Substitutions in a nanobody modelled against a DUF433 protein

The target was a bacterial DUF433 domain-containing protein.

Target sequence: MEIQDYFDFLASDDIRIKGSRIGIESVLYEYIYRARAPEEITQQFDTITLEQVHATILYYLHNKEEVSAYLADWLEFCRQQREEQKQNPSPARQRFRQLKAEAALER

Starting nanobody, numbered sequentially rather than by an antibody scheme: QLQLVESGGGLVQAGGSMRLSCAASGTIIPYSMGWHRQAPGKQRELVAKIIIGYPEYDDSVKGRFTISRDNTKNTVYLQMNSLKVEDTAVYYCAAEKGFVGGLVYWGQGTQVTVSS

Folding the sequences together gives this model.
Amino acid sequence: MEIQDYFDFLASDDIRIKGSRIGIESVLYEYIYRARAPEEITQQFDTITLEQVHATILYYLHNKEEVSAYLADWLEFCRQQREEQKQNPSPARQRFRQLKAEAALER
Amino acid sequence: QLQLVESGGGLVQAGGSMRLSCAASGTIIPYSMGWHRQAPGKQRELVAKIIIGYPEYDDSVKGRFTISRDNTKNTVYLQMNSLKVEDTAVYYCAAEKGFVGGLVYWGQGTQVTVSS
């Protein structure tokens, strides 16, 4: 069994753990940035096994520069999504901002 | 603003081998690198790509072509063995980065002609 057999390479920005909908970025975020142990990560994602978590970590360690770039691009995508949500807030958020502005004027 | 320049194309007899190179103007590390080809009168088609150490090939070239990358030289290669007349095309290098806007850079292409 080769290490790449643990994953589905769907696109340049979409590498998933086989048999699940979990992207490698979700596991590696917990491991690299949250410093979670593999056993803790497995408990957090009930659709993947400890073996799959270790395989994901090994894949990262063997392709460190490229996987780090993949993660950086994913984090930037997430940052952009938060910026778009601020500029186009949900109807509930729009209503809250309106009520807050009205309260400020009445003071 | 990644610039890509292909080289290594030319005339080769069927059954022969040829190695294409693609030199990049900057780091290729953030990109999925690939080779496409366009035969006369046909649409451009994916030949091979490499996603973080995982090579994928079109069925028509599996076992004959090998994609590889050298991140220290910012260069991608396509080793083409057991060439067929059907492999005659202009070969293009591509660099793809998906999360931030689906960015694709293309080279100008190199002609590969396989004679019988």
């Amino acid at each position: 069994m080769e290490i790449q057999d643990y994953f589905d390479f769907l696109a340049s920005d979409d590498i998933r753990i086989k048999g699940s909908r979990i992207g490698i970025e979700s596991v590696l975020y917990e491991y690299i940035y949250r410093a979670r142990a593999p056993e803790e990560i497995t408990q957090q994602f009930d659709t993947i096994t400890l073996e799959q978590v270790h395989a994901t970590i090994l894949y990262y360690l063997h392709n460190k520069e490229e996987v780090s770039a993949y993660l950086a691009d994913w984090l930037e995508f997430c940052r952009q999504q938060r910026e778009e949500q601020k500029q186009n807030p949900s109807p509930a958020r729009q209503r809250f901002r309106q009520l807050k502005a009205e309260a400020a004027l009445e003071r | 603003q990644l610039q890509l320049v292909e080289s290594g194309g030319g005339l080769v007899q069927a059954g022969g081998s040829m190695r294409l190179s693609c030199a990049a103007s900057g780091t290729i590390i953030p990109y999925s690198m690939g080779w496409h080809r366009q035969a006369p009168g046909k649409q451009r088609e994916l030949v091979a790509k490499i996603i973080i150490g995982y090579p994928e090939y079109d069925d028509s070239v599996k076992g004959r072509f090998t994609i590889s990358r050298d991140n220290t030289k910012n260069t991608v290669y396509l080793q083409m063995n057991s060439l067929k007349v059907e492999d005659t095309a202009v070969y293009y290098c591509a660099a793809e980065k998906g999360f931030v806007g689906g960015l694709v850079y293309w080279g100008q292409g190199t002609q590969v002609t396989v004679s019988s």

All structures were computed, and every statement about binding rests on a prediction of the interface rather than on a measurement.

In step 1, I29H, K97Q and F99H together sharply lowered predicted affinity relative to the starting design, which served as the reference. Binder I29 had rested against target E65 and E66, and K97 had formed a salt bridge with target D73. Binder F99 had lain against target D13, Y70, D73, W74 and F77. The variant could not be placed reliably, so its contacts were unknown. Losing the charge opposite D73 may have contributed, but no substitution was isolated.

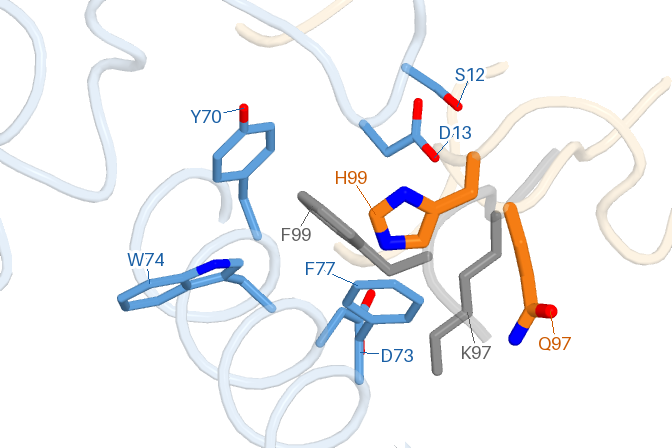
F99H and K97Q overlaid on the reference pose near target D13, Y70, D73, W74 and F77, with old side chains gray, new ones orange and target residues blue. The close-ups each come from a single predicted structure, whose polar contacts are dashed; the text goes by what most predictions agree on, which may be fewer bonds.

Step 2 made I51Y alone, and predicted affinity fell steeply. Binder I51, in CDR2, had fitted against target F9, A11, S12 and I15, a mostly nonpolar patch on strands and a loop. No dependable pose emerged with tyrosine, whose larger, hydroxyl-bearing ring probably did not suit that space.

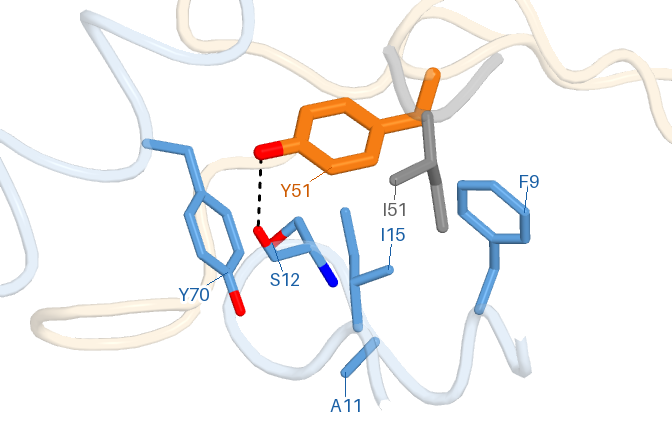
I51Y beside target F9, A11, S12, I15 and Y70.

Step 3 combined I29S, I52F and F99H, with a large fall in predicted affinity. Binder I52 had been nestled among target I15, Y59, N63, E66, V67 and Y70, its backbone hydrogen-bonded to Y59. A rigid phenyl ring may have crowded this site, although the uncertain pose and the accompanying substitutions left the cause open.

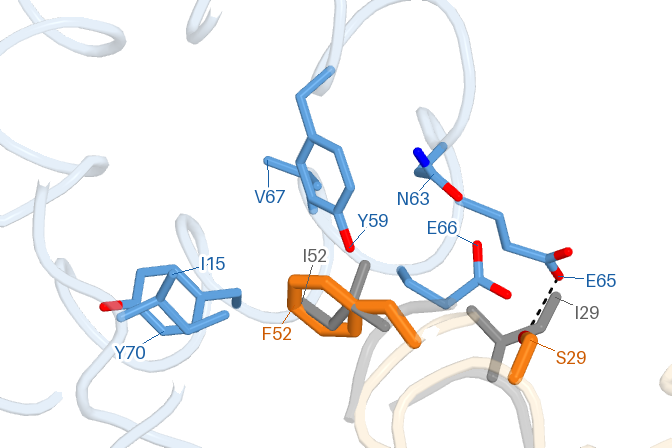
I52F and I29S with target I15, Y59, N63, E65, E66, V67 and Y70.

With P30S, Y54G and V104S in step 4, predicted affinity dropped far below the reference. Binder Y54 had leaned on target Q4 and F9, whereas P30 only grazed target A69 and D73, and V104 made no lasting contact. The model found no convincing arrangement for the variant. Removing the tyrosine ring, or loosening the loops by adding glycine and removing proline, could have been responsible.

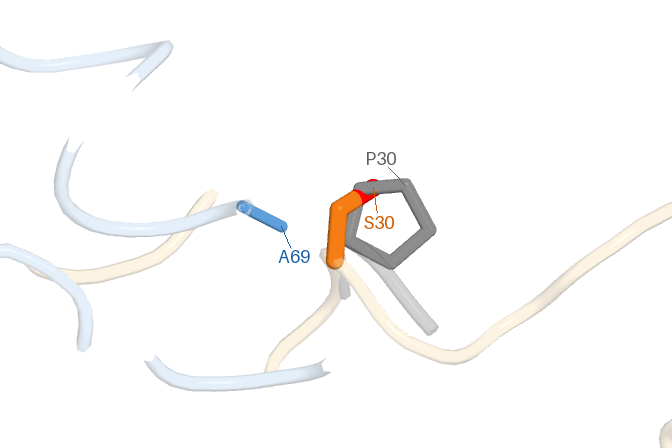
P30S overlaid on the reference pose near target A69.

Step 5 paired P30Q with Y54L and also greatly reduced predicted affinity. The new contacts could not be established. Leucine is hydrophobic but lacks the flat ring that binder Y54 had offered target F9. Because the CDR1 proline was again replaced alongside it, the two positions could not be judged separately.

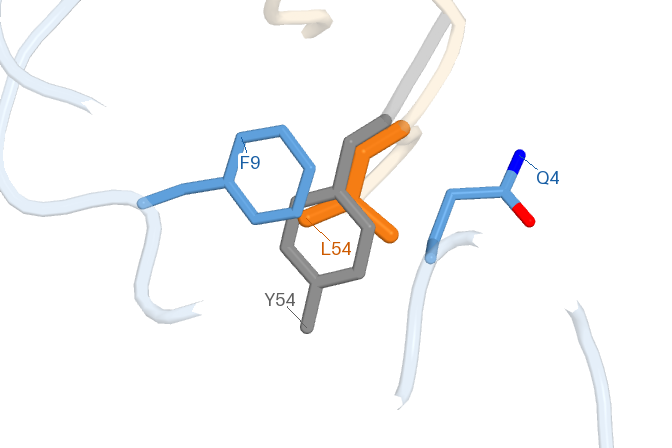
Y54L beside target Q4 and F9.

Y54T, G98S and F99D followed in step 6, and predicted affinity fell heavily. The binder lost two aromatic side chains that had touched the target, and its placement became unreliable. Aspartate at position 99 would also have brought negative charge close to target D13 and D73, a plausible source of repulsion.

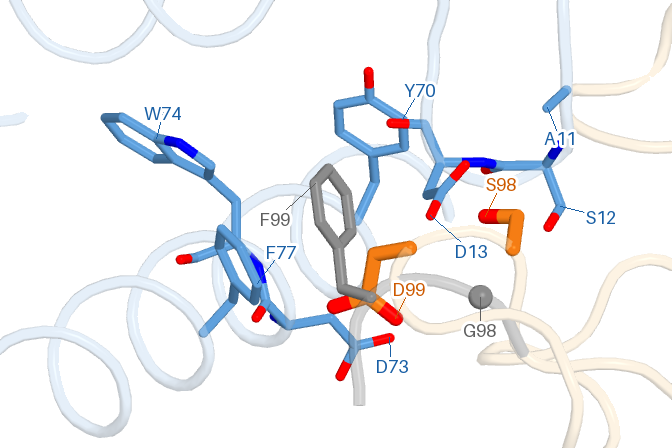
F99D and G98S overlaid on the reference pose near target S12, D13, Y70, D73, W74 and F77.

In step 7, I29A lowered predicted affinity. In CDR1, alanine still touched target E65 but no longer reached E66. This suggested that the longer isoleucine was useful for covering the helix surface, where even glutamates offer nonpolar methylene groups.

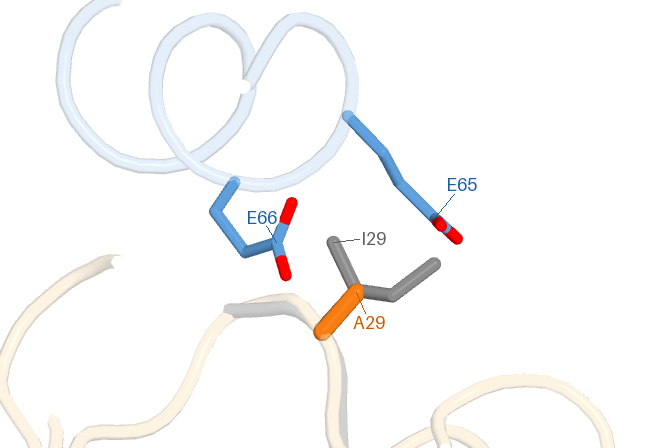
I29A beside target E65 and E66, with the earlier binder overlaid on the new pose.

Step 8 introduced G102R, and predicted affinity rose. Neither glycine nor arginine at this CDR3 position made a persistent target contact, although binder V100 gained one with target F77. The contacts did not directly explain the rise; a shift in the loop or general attraction to an acidic surface were both possible. The variant carrying G102R became the reference.

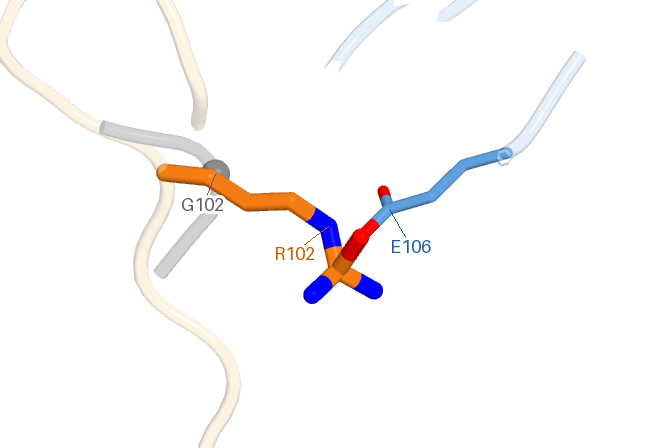
G102R and target E106, with the earlier binder overlaid on the new pose.

Step 9 added I52R and G53Q, which sharply reduced predicted affinity. No trustworthy pose was obtained. Arginine would have put a long, charged side chain into the largely hydrophobic site of binder I52. Replacing binder G53, whose backbone had hydrogen-bonded to target Q4, may also have strained the CDR2 turn.

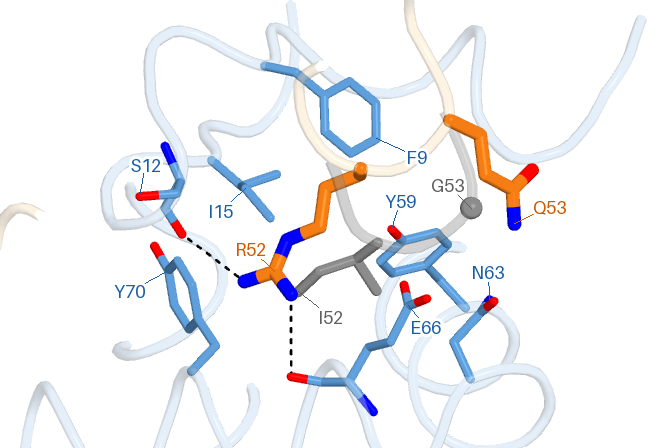
I52R and G53Q with target F9, S12, I15, Y59, N63, E66 and Y70.

For I51V and F99I in step 10, the result was a large fall in predicted affinity. Binder V51 retained contact with target F9 but lost A11, S12 and I15. Binder I99 kept the backbone hydrogen bond to target D13 but lost the phenylalanine's packing against D13, Y70, D73 and W74. Binder V100 also parted from target E76. Thinner packing in both loops was the likely explanation.

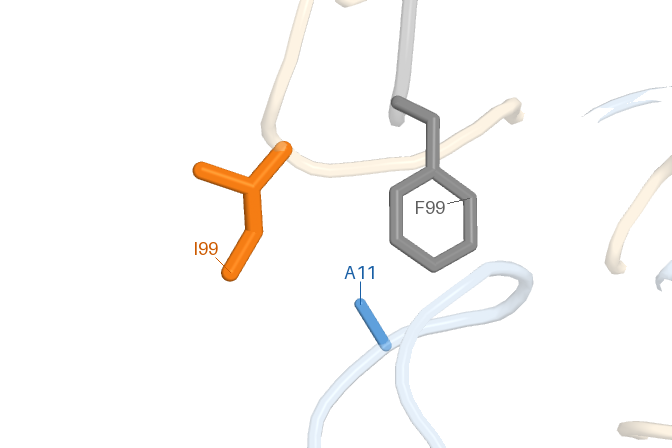
F99I and target A11, with the earlier binder overlaid on the new pose.

Step 11 tested I52W with K97S, and predicted affinity again dropped steeply. The variant had no well-defined pose. Binder K97 only brushed target S12 and D73 in this reference, so the bulk of tryptophan at the enclosed position 52 seemed the likelier cause, though it was not tested alone.

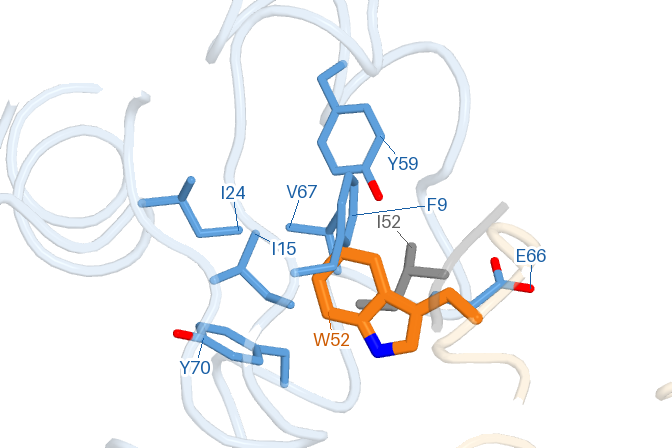
I52W among target F9, I15, I24, Y59, E66, V67 and Y70.

In step 12, E56I, K97R and F99T raised predicted affinity. Binder R97 formed a salt bridge with target D73, which the lysine had only skimmed. Binder T99 kept the backbone hydrogen bond to target D13, added another through its side chain, and lay against target D73 and F77 while giving up Y70 and W74. Binder I56 made marginal contact with target F9, and V100 lost its contact with target F77. Better pairing with the two aspartates may have outweighed the lost packing, but the contributions were not separable. All three substitutions were carried forward.

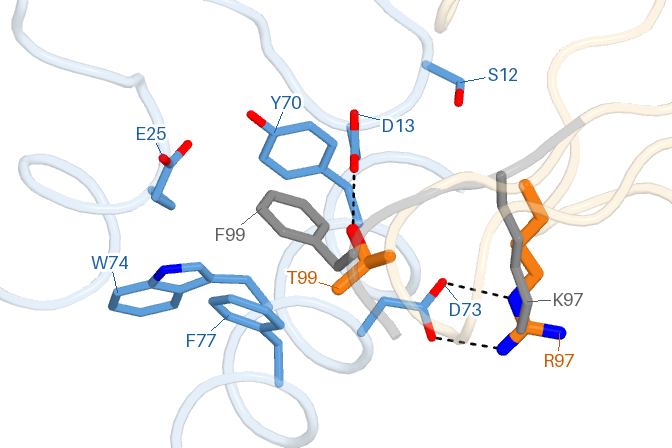
F99T and K97R with target S12, D13, Y70, D73, W74 and F77.

Step 13 made T99H and V100G, and predicted affinity rose further. Binder H99 hydrogen-bonded to the backbone of target D13 and settled against D13, D73, W74 and F77. Binder position 100 exchanged packing against target D73 for a backbone hydrogen bond to D13. New hydrogen bonds also joined binder S32 and E96 to target S12, and the binder G98 backbone to target D73. Glycine may have let CDR3 reseat itself around a ring capable of both packing and hydrogen bonding. H99 had been present in steps 1 and 3 as well, which suggested that those falls reflected the other substitutions or the different loop context. This variant became the reference.

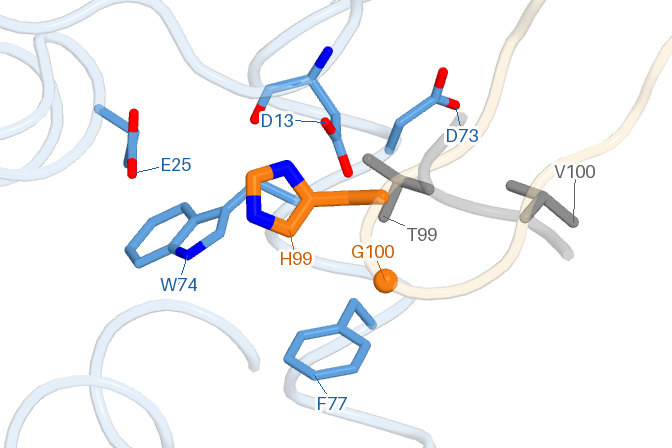
T99H and V100G with target D13, E25, D73, W74 and F77.

R97N, in step 14, caused predicted affinity to fall. The shorter, neutral asparagine scarcely reached target D73, and the salt bridge disappeared. New hydrogen bonds from binder H99 to target D73, and packing of binder S32 against target S12, did not compensate. As a single substitution, this supported the value of a long, positive side chain at position 97.

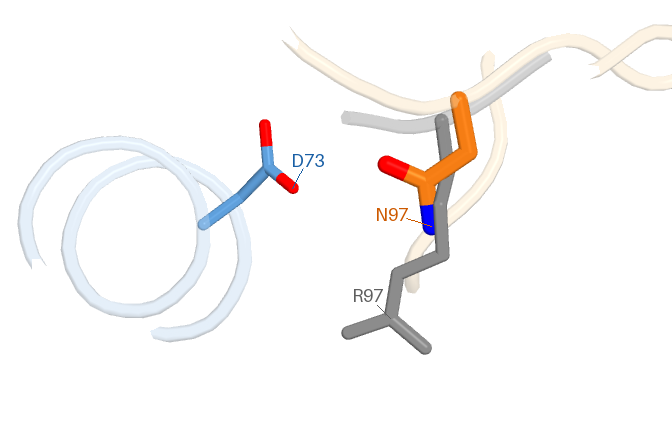
R97N beside target D73.

Step 15 combined G98Y and H99I, and predicted affinity declined. Binder Y98 gained packing against target S12 and Y70, while I99 touched target D13, Y70, D73, W74 and F77; both backbones hydrogen-bonded to D73. However, the hydrogen bonds from binder H99 and G100 to target D13 were lost. The added packing apparently could not replace them.

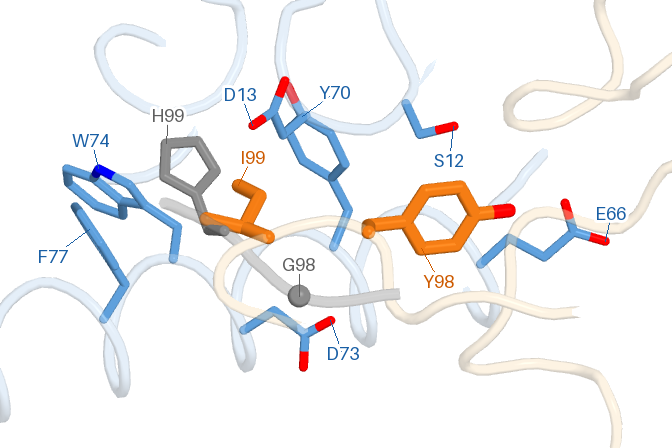
H99I and G98Y with target S12, D13, Y70, D73, W74 and F77.

In step 16, I51L and R97S produced a large fall in predicted affinity. Leucine, as large as isoleucine but differently branched, kept contact with target F9, A11 and S12 and lost I15. Binder S97 made no stable contact, and the hydrogen bonds from binder S32 and E96 to target S12 and from binder G98 to target D73 vanished. Both substitutions may have contributed.

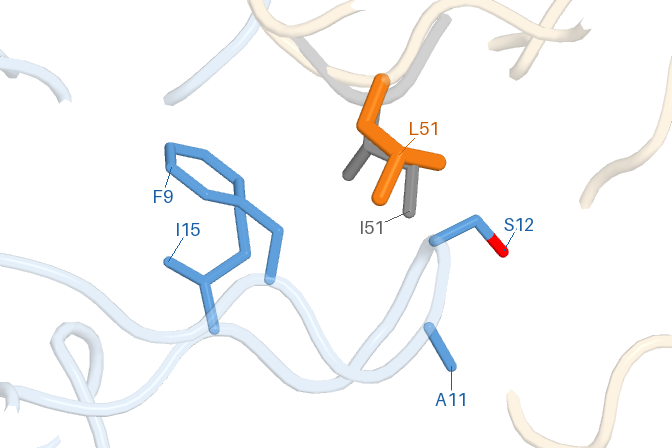
I51L beside target F9, A11, S12 and I15.

The best design overall was that of step 13, carrying E56I, K97R, F99H, V100G and G102R relative to the start. Its predicted affinity was far higher than that of the starting nanobody, and its interface was modelled with confidence.

Final sequence: QLQLVESGGGLVQAGGSMRLSCAASGTIIPYSMGWHRQAPGKQRELVAKIIIGYPIYDDSVKGRFTISRDNTKNTVYLQMNSLKVEDTAVYYCAAERGHGGRLVYWGQGTQVTVSS

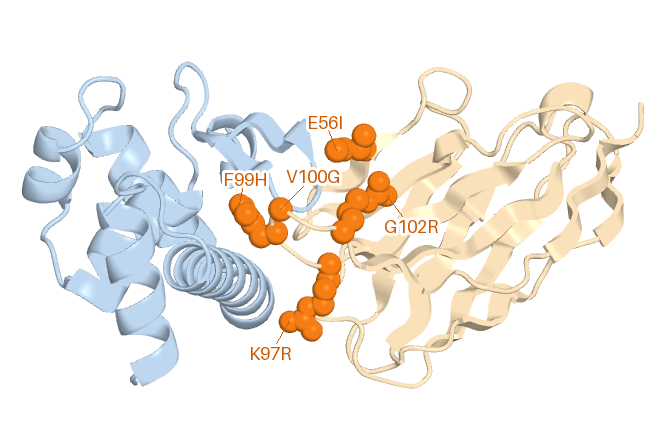
The final complex, with the target pale blue, the binder pale orange and side chains that differ from the start shown as orange spheres.

Against this target, the predictions favored a closely fitted hydrophobic CDR2, with binder I51 on the patch around target F9 and I15, and binder I52 among target I15, Y59, V67 and Y70. They also favored keeping binder Y54 against target Q4 and F9, although positions 52 and 54 were changed only in combinations. Binder I29 was preferred to alanine over target E65 and E66, and framework N71 retained a hydrogen bond to target E66.

In CDR3, the predictions favored polar partners for target S12, D13 and D73: arginine at binder position 97 for the salt bridge, histidine at 99 together with glycine at 100, and hydrogen bonds from E96 and the G98 backbone, supported by S32 in CDR1. Binder R102 raised predicted affinity without a steady contact of its own. The variants they disfavored had enlarged or reshaped side chains at 51, a smaller one there, bulky or charged residues at 52, neutral residues at 97, or aspartate or isoleucine at 99, with most of that evidence coming from combined substitutions.